User: What is the target?

Reply: It is ribosomal protein L7/L12 from Kitasatospora, possibly just one domain of it. The binder is a nanobody.

User: These are the starting sequences.

Target: MTTYLTLVCDDIPYDVFLLDVGPSPLEVAKRFRTMTSVGLWRAKQTVTGAPPVLLFAGIEEDAARRHAEDLRAAGASVTAEPWTPGRPA

Nanobody: DVQLQASGGGSVQAGGSLRLSCVASQNLSNFNALGWYRQVPGSQRERVALILNGEPEYAGSVEGRFTISRDNAKNSIYLQMNNLKPEDSAVYYCRAMSRGDYWGQGTQVTVSS

Folding the sequences together gives this model.
Amino acid sequence: MTTYLTLVCDDIPYDVFLLDVGPSPLEVAKRFRTMTSVGLWRAKQTVTGAPPVLLFAGIEEDAARRHAEDLRAAGASVTAEPWTPGRPA
Amino acid sequence: DVQLQASGGGSVQAGGSLRLSCVASQNLSNFNALGWYRQVPGSQRERVALILNGEPEYAGSVEGRFTISRDNAKNSIYLQMNNLKPEDSAVYYCRAMSRGDYWGQGTQVTVSS
């Protein structure tokens, strides 16, 4: 008897890039901290890197949109971009 | 593991033009973001131009004067710099970013009045 694996066909994964931390880097860091398990110092170090900064890699579209909207509310410029494997032969 | 070689810098009078080139050791389609940044001593690198998923974006101070482009066959990224001003003087760095983040060695641009 073969056990069936139920595979959920994932949506196209999204990457979230921080393009500009904006005028309130600590507020952006606090929001990024709540989206991850990192400490505040590491979150601040991440969001103050040279833009663009990769904040999230390969997450679901709805999560990417929610994170981007939340970071924008803190004054950041953020883009959520679909990731598609484009491999040249 | 990814190498970027920047070139094309030099000295030019204000109003002049330069074209910067950056050759990558891998296909450019391996990267989500390709860009040019510049730095003057004592300051942080500032983004000048970025291609993200094929869409170019520019810093406001260079919009209308600079054009970023790519040639996938040559694994090369370019920055065409027109109507140069003394405040454009800096070391220019190319960058290629995916989940990895790679920088060129820099090329000096000097614009004299």

Where is the site?

Reply: It covers the target's strands around Phe17, Leu19, Leu54 and Glu81, a loop containing Ala50, Pro51 and Pro52, and the tail from Trp83 to Ala89. Numbering runs sequentially along each chain, with no antibody scheme. All structures and binding changes here are computed predictions, not observations.

User: Each mutant is made from the running best and compared with it. What does glutamine in place of the binder's Asn30 do?

Reply: Predicted binding is essentially unchanged. Asn30, in CDR1, only grazes target Pro88, and glutamine finds no lasting contact, so little is at stake. The starting design remains the running best.

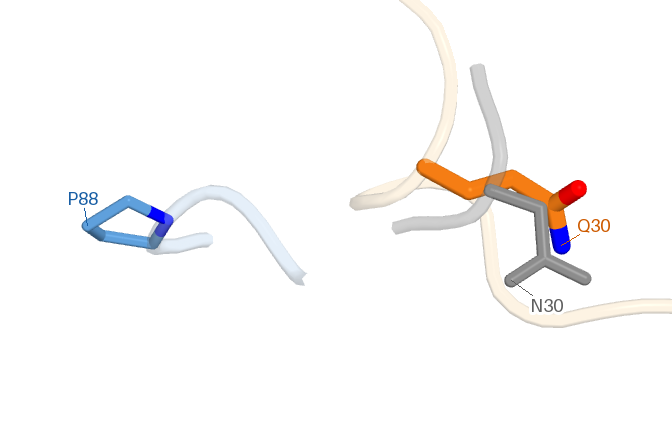
Glutamine (orange) in place of binder Asn30 (gray), with target Pro88 (blue). In every panel, a dashed line is a polar contact in that particular model; a bond that most other predictions lack is treated as absent in the text.

User: And histidine in place of Asn53, in CDR2?

Reply: The predicted effect is neutral. Histidine keeps asparagine's hydrogen bond to target Glu81 and also rests against that residue. Binder Asn30 and Asn32 gain contacts with the target's tail, but these bring no clear benefit, and Asn53 stays.

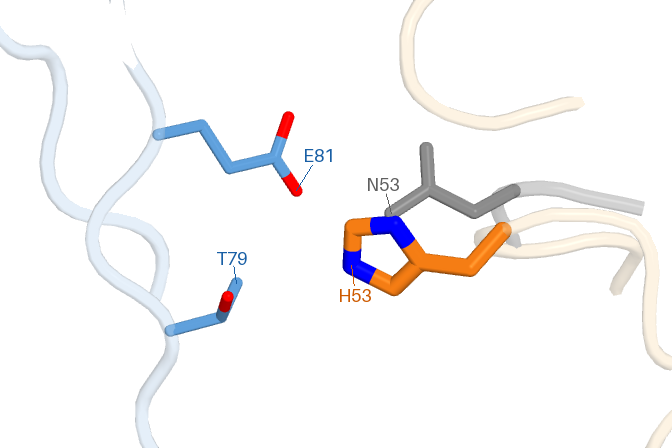
Histidine in place of Asn53, with target Thr79 and Glu81 and the old binder overlaid on the new pose.

User: What about glutamine in place of Arg95, in CDR3?

Reply: The calculation strongly disfavors it. Arg95 hydrogen-bonds to the backbone of target Ala50, Pro51 and Pro52, whereas the mutant cannot be placed reliably on the target. Glutamine probably lacks the reach and the array of donors needed for those carbonyls.

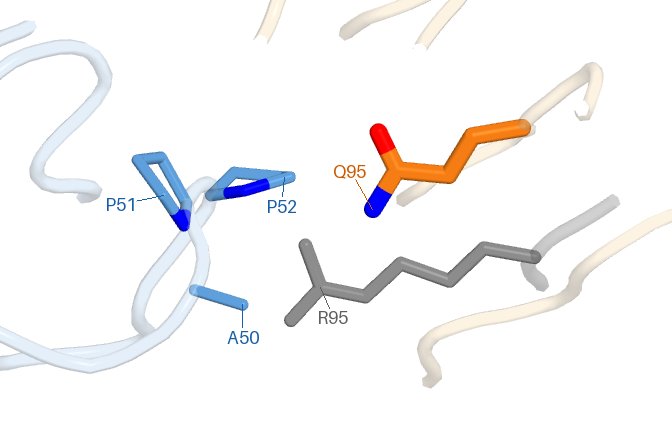
Glutamine in place of Arg95, with target Ala50, Pro51 and Pro52.

User: Serine in place of Glu57, in CDR2?

Reply: Predicted binding stays about level. Neither side chain holds a contact with the target, and removing the charge gains nothing evident. The swap is not kept.

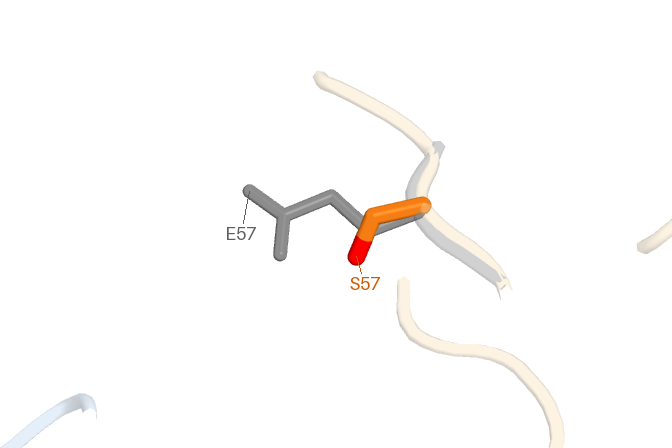
Serine in place of Glu57, with the old binder overlaid on the new pose and no target residue near enough to draw.

User: How does arginine in place of Ser98, in CDR3, fare?

Reply: It is a much poorer predicted binder. Ser98 just brushes target Leu54, yet with arginine the complex has no trustworthy arrangement. There may be too little room for a long side chain.

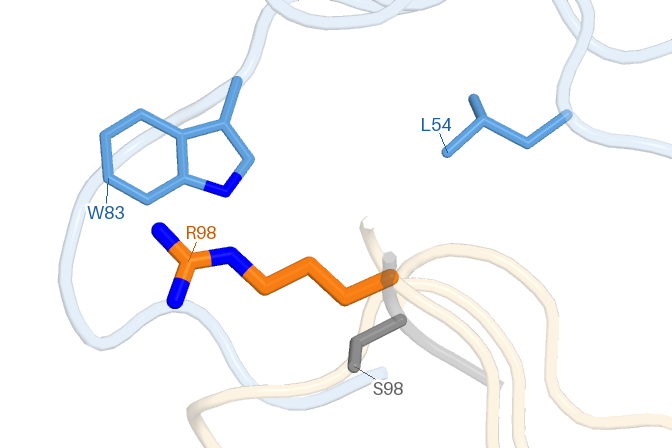
Arginine in place of Ser98, with target Leu54 and Trp83.

User: Leucine in place of Asn30?

Reply: This mutant is predicted to bind more tightly. Where asparagine skimmed target Pro88, leucine packs against it, plausibly because a nonpolar side chain suits the proline ring. The binder also shifts, bringing its Ala33 against target Pro52. The Leu30 mutant becomes the running best.

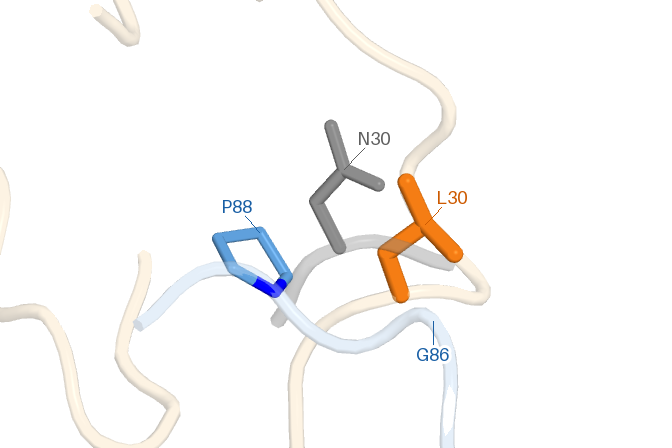
Leucine in place of Asn30, with target Gly86 and Pro88.

User: What happens with tyrosine in place of Arg99, in CDR3?

Reply: Predicted binding is weaker. Arg99 forms a salt bridge with target Asp15 and lies against Leu54, Ala57 and Trp83; tyrosine retains only Trp83. Binder Arg47 and Arg95 also lose backbone hydrogen bonds to target Leu19 and Pro51, respectively. New contacts with target Asp15 and Phe17 apparently do not compensate, so arginine stays.

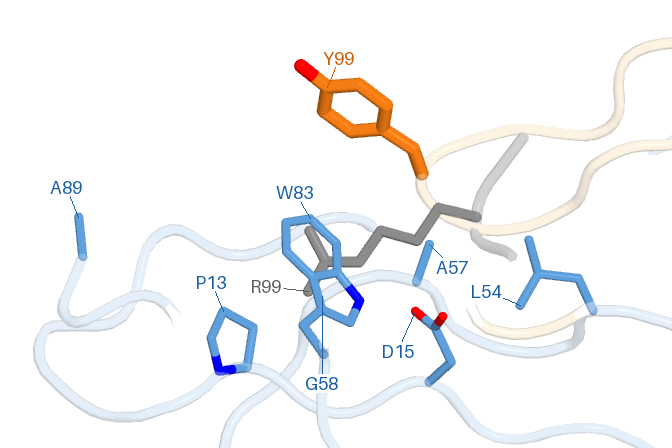
Tyrosine in place of Arg99, with target residues including Asp15, Leu54, Ala57 and Trp83.

User: Tyrosine in place of Glu57?

Reply: The predicted effect is negative. Glutamate had no stable contact, while tyrosine reaches target Trp83 as the binder shifts position. That aromatic contact may not repay the rearrangement, and the running best is unchanged.

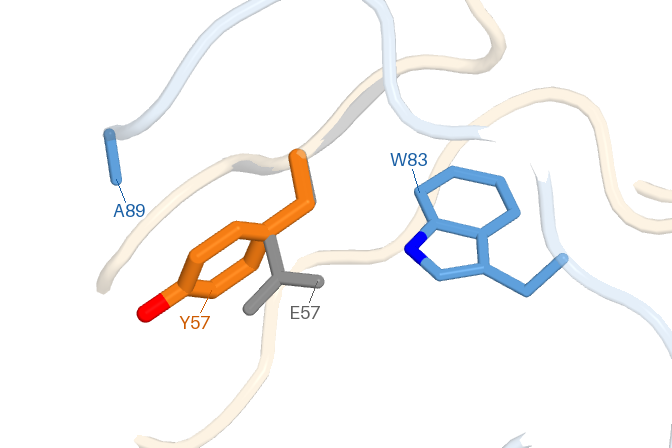
Tyrosine in place of Glu57, with target Trp83 and Ala89 and the old binder overlaid on the new pose.

User: And tyrosine in place of Ser98?

Reply: It is predicted to bind far more weakly. In the running best, Ser98 hydrogen-bonds to the backbone of target Pro88. With tyrosine, the binding geometry becomes uncertain, again suggesting a cramped position.

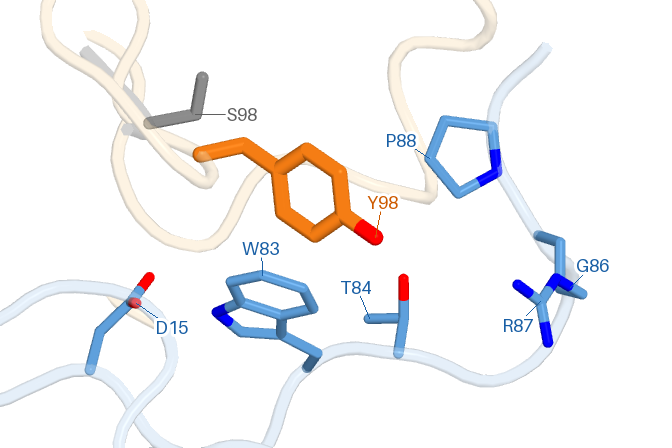
Tyrosine in place of Ser98, with target residues including Asp15, Trp83, Arg87 and Pro88.

User: What about phenylalanine in place of Gly100, in CDR3?

Reply: The calculation disfavors it. Glycine lightly touches target Pro88 and Ala89, and phenylalanine packs against Ala89 alone. Glycine's small size or backbone freedom may matter more than that packing, and it is retained.

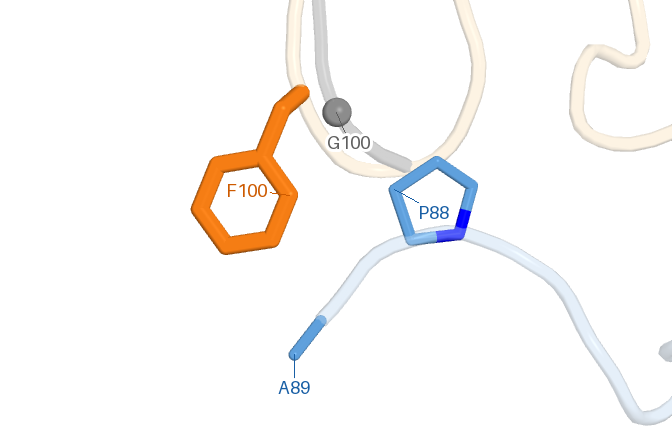
Phenylalanine in place of Gly100, with target Pro88 and Ala89.

User: Lysine in place of Tyr58, in CDR2?

Reply: This one is a better predicted binder. Neither residue makes a persistent target contact, and binder Arg99 even loses its packing against target Asp15, so the contacts do not explain the gain. The running best now carries Leu30 and Lys58.

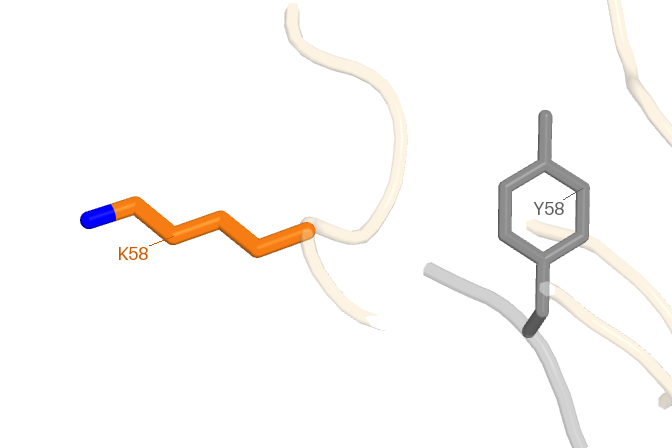
Lysine in place of Tyr58, with the old binder overlaid on the new pose and no target residue near enough to draw.

User: How about threonine in place of Asn32, in CDR1?

Reply: The calculation shows no clear preference. Asn32 rests on target Phe17 and Arg87 and hydrogen-bonds to Glu81 and Arg87. Threonine keeps the Phe17 packing and the Arg87 bond, which seem to suffice. Asn32 stays.

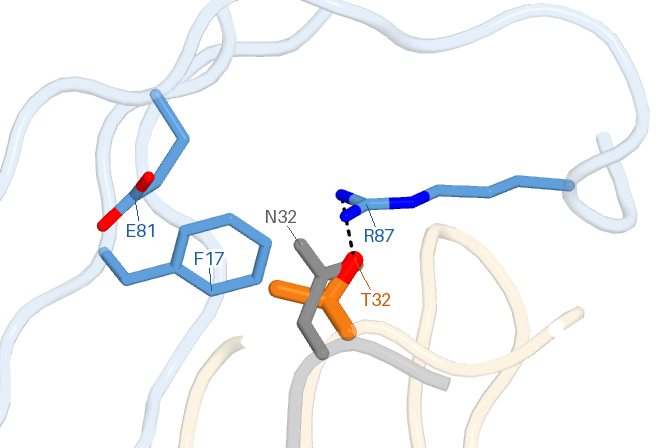
Threonine in place of Asn32, with target Phe17, Glu81 and Arg87.

User: Aspartate in place of Ser98?

Reply: Predicted binding is much weaker. Serine's hydrogen bond to the target Pro88 backbone gives way to a complex with no dependable structure. Aspartate is fairly small, so bulk may not be the whole story: it also cannot donate a hydrogen bond as serine does.

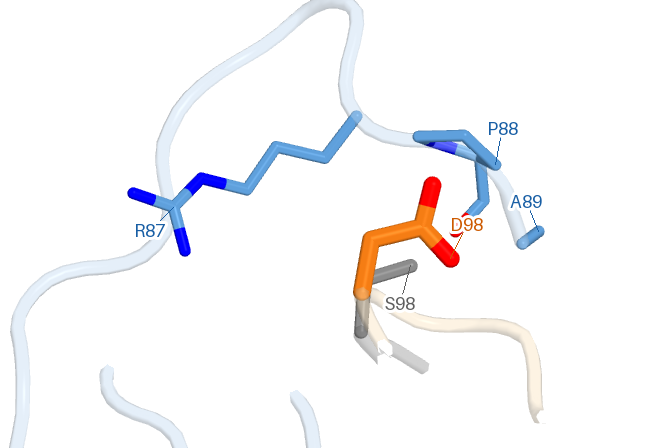
Aspartate in place of Ser98, overlaid on the earlier pose, with target Arg87, Pro88 and Ala89.

User: Tyrosine in place of Arg95?

Reply: The predicted effect is strongly negative. No credible binding mode emerges, and a single hydroxyl on a rigid ring seems a poor substitute for arginine's bonds to the backbone of target Ala50, Pro51 and Pro52.

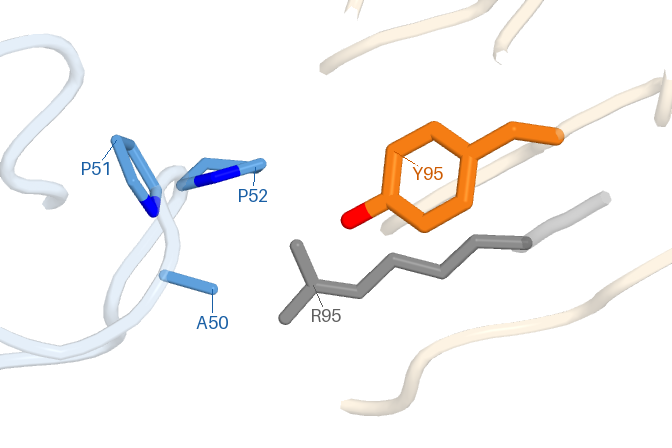
Tyrosine in place of Arg95, with target Ala50, Pro51 and Pro52.

User: What does glutamate in place of Leu30 do?

Reply: It makes a poorer predicted binder. Glutamate still lies against target Pro88, as leucine does, so the difference is probably chemical: a proline ring offers a carboxylate nothing in return for lost water. Leu30 stays.

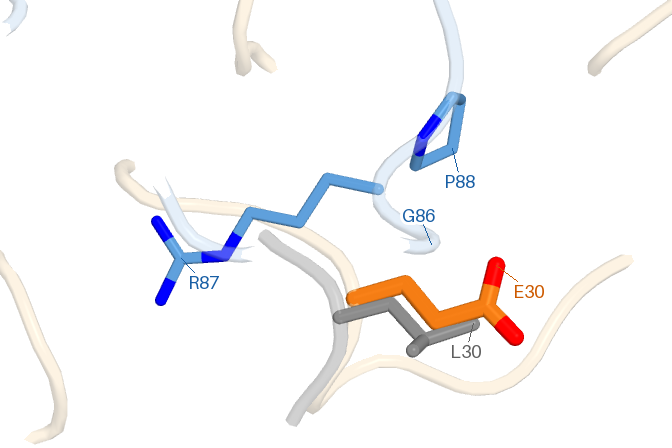
Glutamate in place of Leu30, with target Gly86, Arg87 and Pro88.

User: Serine in place of Asn32?

Reply: The mutant is predicted to bind more weakly. Serine keeps the contact with target Phe17 but loses those with Glu81 and Arg87, and binder Arg99 comes away from target Leu54. Since threonine is tolerated without Glu81, the Arg87 bond may be the more important one. The swap is dropped.

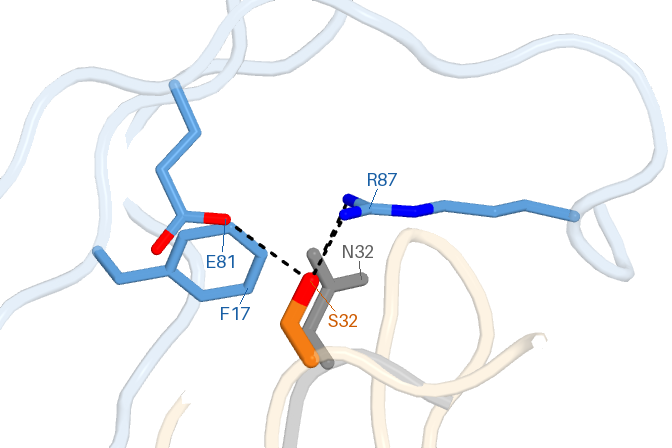
Serine in place of Asn32, with target Phe17, Glu81 and Arg87.

User: And tryptophan in place of Arg95?

Reply: It is heavily disfavored by the calculation. As with glutamine and tyrosine, the binder's placement is unresolved. A bulky indole presumably cannot reproduce arginine's hydrogen bonds along the target's Ala50 to Pro52 backbone.

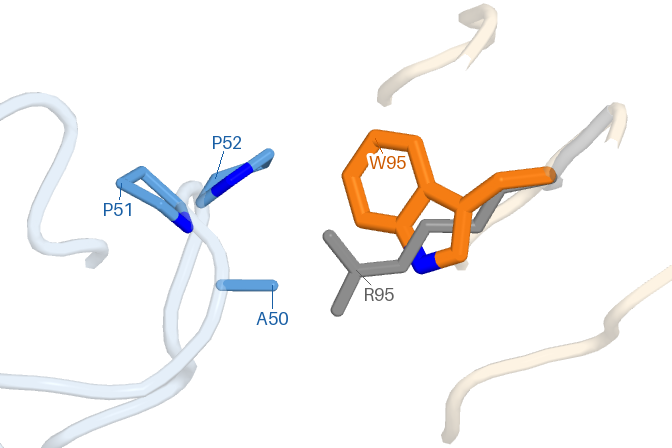
Tryptophan in place of Arg95, overlaid on the earlier pose, with target Ala50, Pro51 and Pro52.

User: What about tyrosine in place of Glu57, now with Lys58 present?

Reply: Predicted binding is much stronger. Where glutamate had no foothold, tyrosine packs against target Leu19 and hydrogen-bonds to Asp20, suiting both its ring and its hydroxyl. Binder Arg47 gains a salt bridge to that aspartate, while binder Tyr37 and Arg99 gain packing against target Ala50 and Asp15, respectively.

The same swap was disfavored beside binder Tyr58, when the ring went to target Trp83. The two backgrounds differ only at position 58, so that neighbor appears to influence where the ring settles. This mutant becomes the running best.

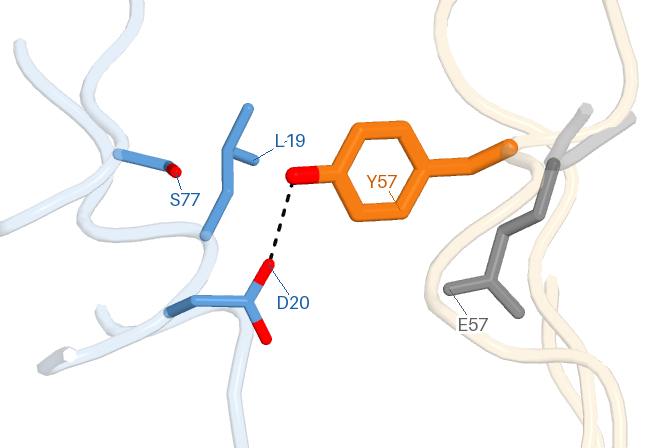
Tyrosine in place of Glu57, with target Leu19, Asp20 and Ser77.

User: Glutamine in place of Tyr57?

Reply: The calculation disfavors this swap. Glutamine holds neither target Leu19 nor Asp20, and binder Arg47 loses its Asp20 salt bridge and its packing on target Pro51. This suggests that tyrosine itself supports the patch, beyond simply removing glutamate's charge. Tyr57 stays.

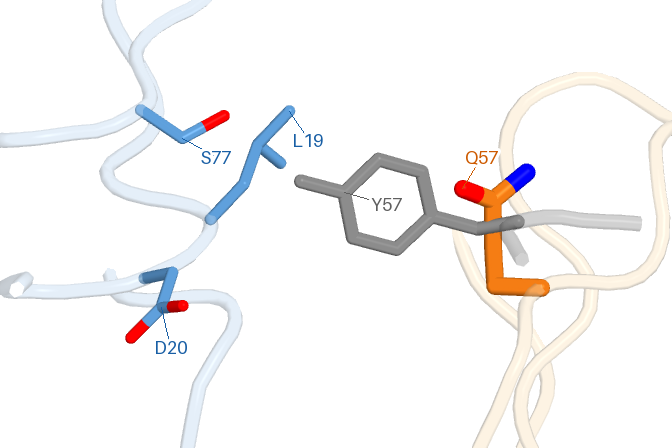
Glutamine in place of Tyr57, with target Leu19, Asp20 and Ser77.

User: Which design is best overall?

Reply: The one with leucine in place of Asn30, tyrosine in place of Glu57 and lysine in place of Tyr58. It is predicted to bind far more tightly than the starting nanobody, with a confidently modelled interface.

Final sequence: DVQLQASGGGSVQAGGSLRLSCVASQNLSLFNALGWYRQVPGSQRERVALILNGEPYKAGSVEGRFTISRDNAKNSIYLQMNNLKPEDSAVYYCRAMSRGDYWGQGTQVTVSS

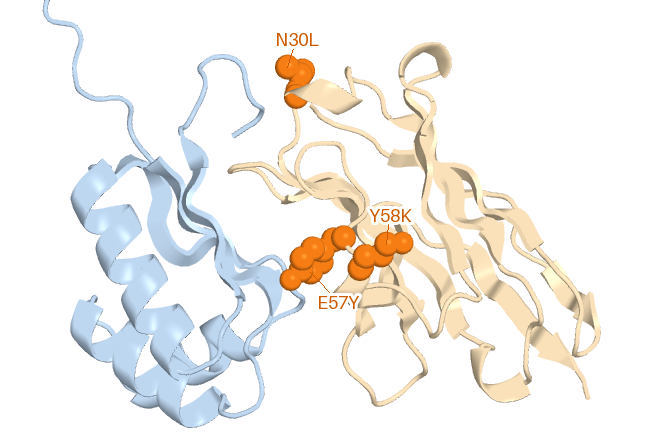
The final complex, with the target pale blue, the binder pale orange and the changed side chains as orange spheres.

User: So what does this target want from a binder?

Reply: The predictions favor a CDR3 with Arg95 bonding to the backbone of the target's Ala50 loop, and Arg99 pairing with target Asp15. Between them, binder Met97, which was never varied, covers target Phe17, Pro52, Val53 and Leu54. Small Ser98 and Gly100 hydrogen-bond to the backbone of target Pro88.

Around that core, they favor nonpolar leucine at binder position 30 against target Pro88, asparagine or threonine at 32 to reach target Arg87, and asparagine or histidine at 53 for target Glu81. Tyrosine at 57, in the presence of Lys58, joins binder Arg47 in engaging target Leu19 and Asp20.

The swaps to avoid, by these predictions, are above all replacements of Arg95 and bulky or charged residues at 98. Aromatic rings at 99 or 100, glutamate at 30, serine at 32, glutamine in place of Tyr57, and Tyr57 beside Tyr58 are also disfavored.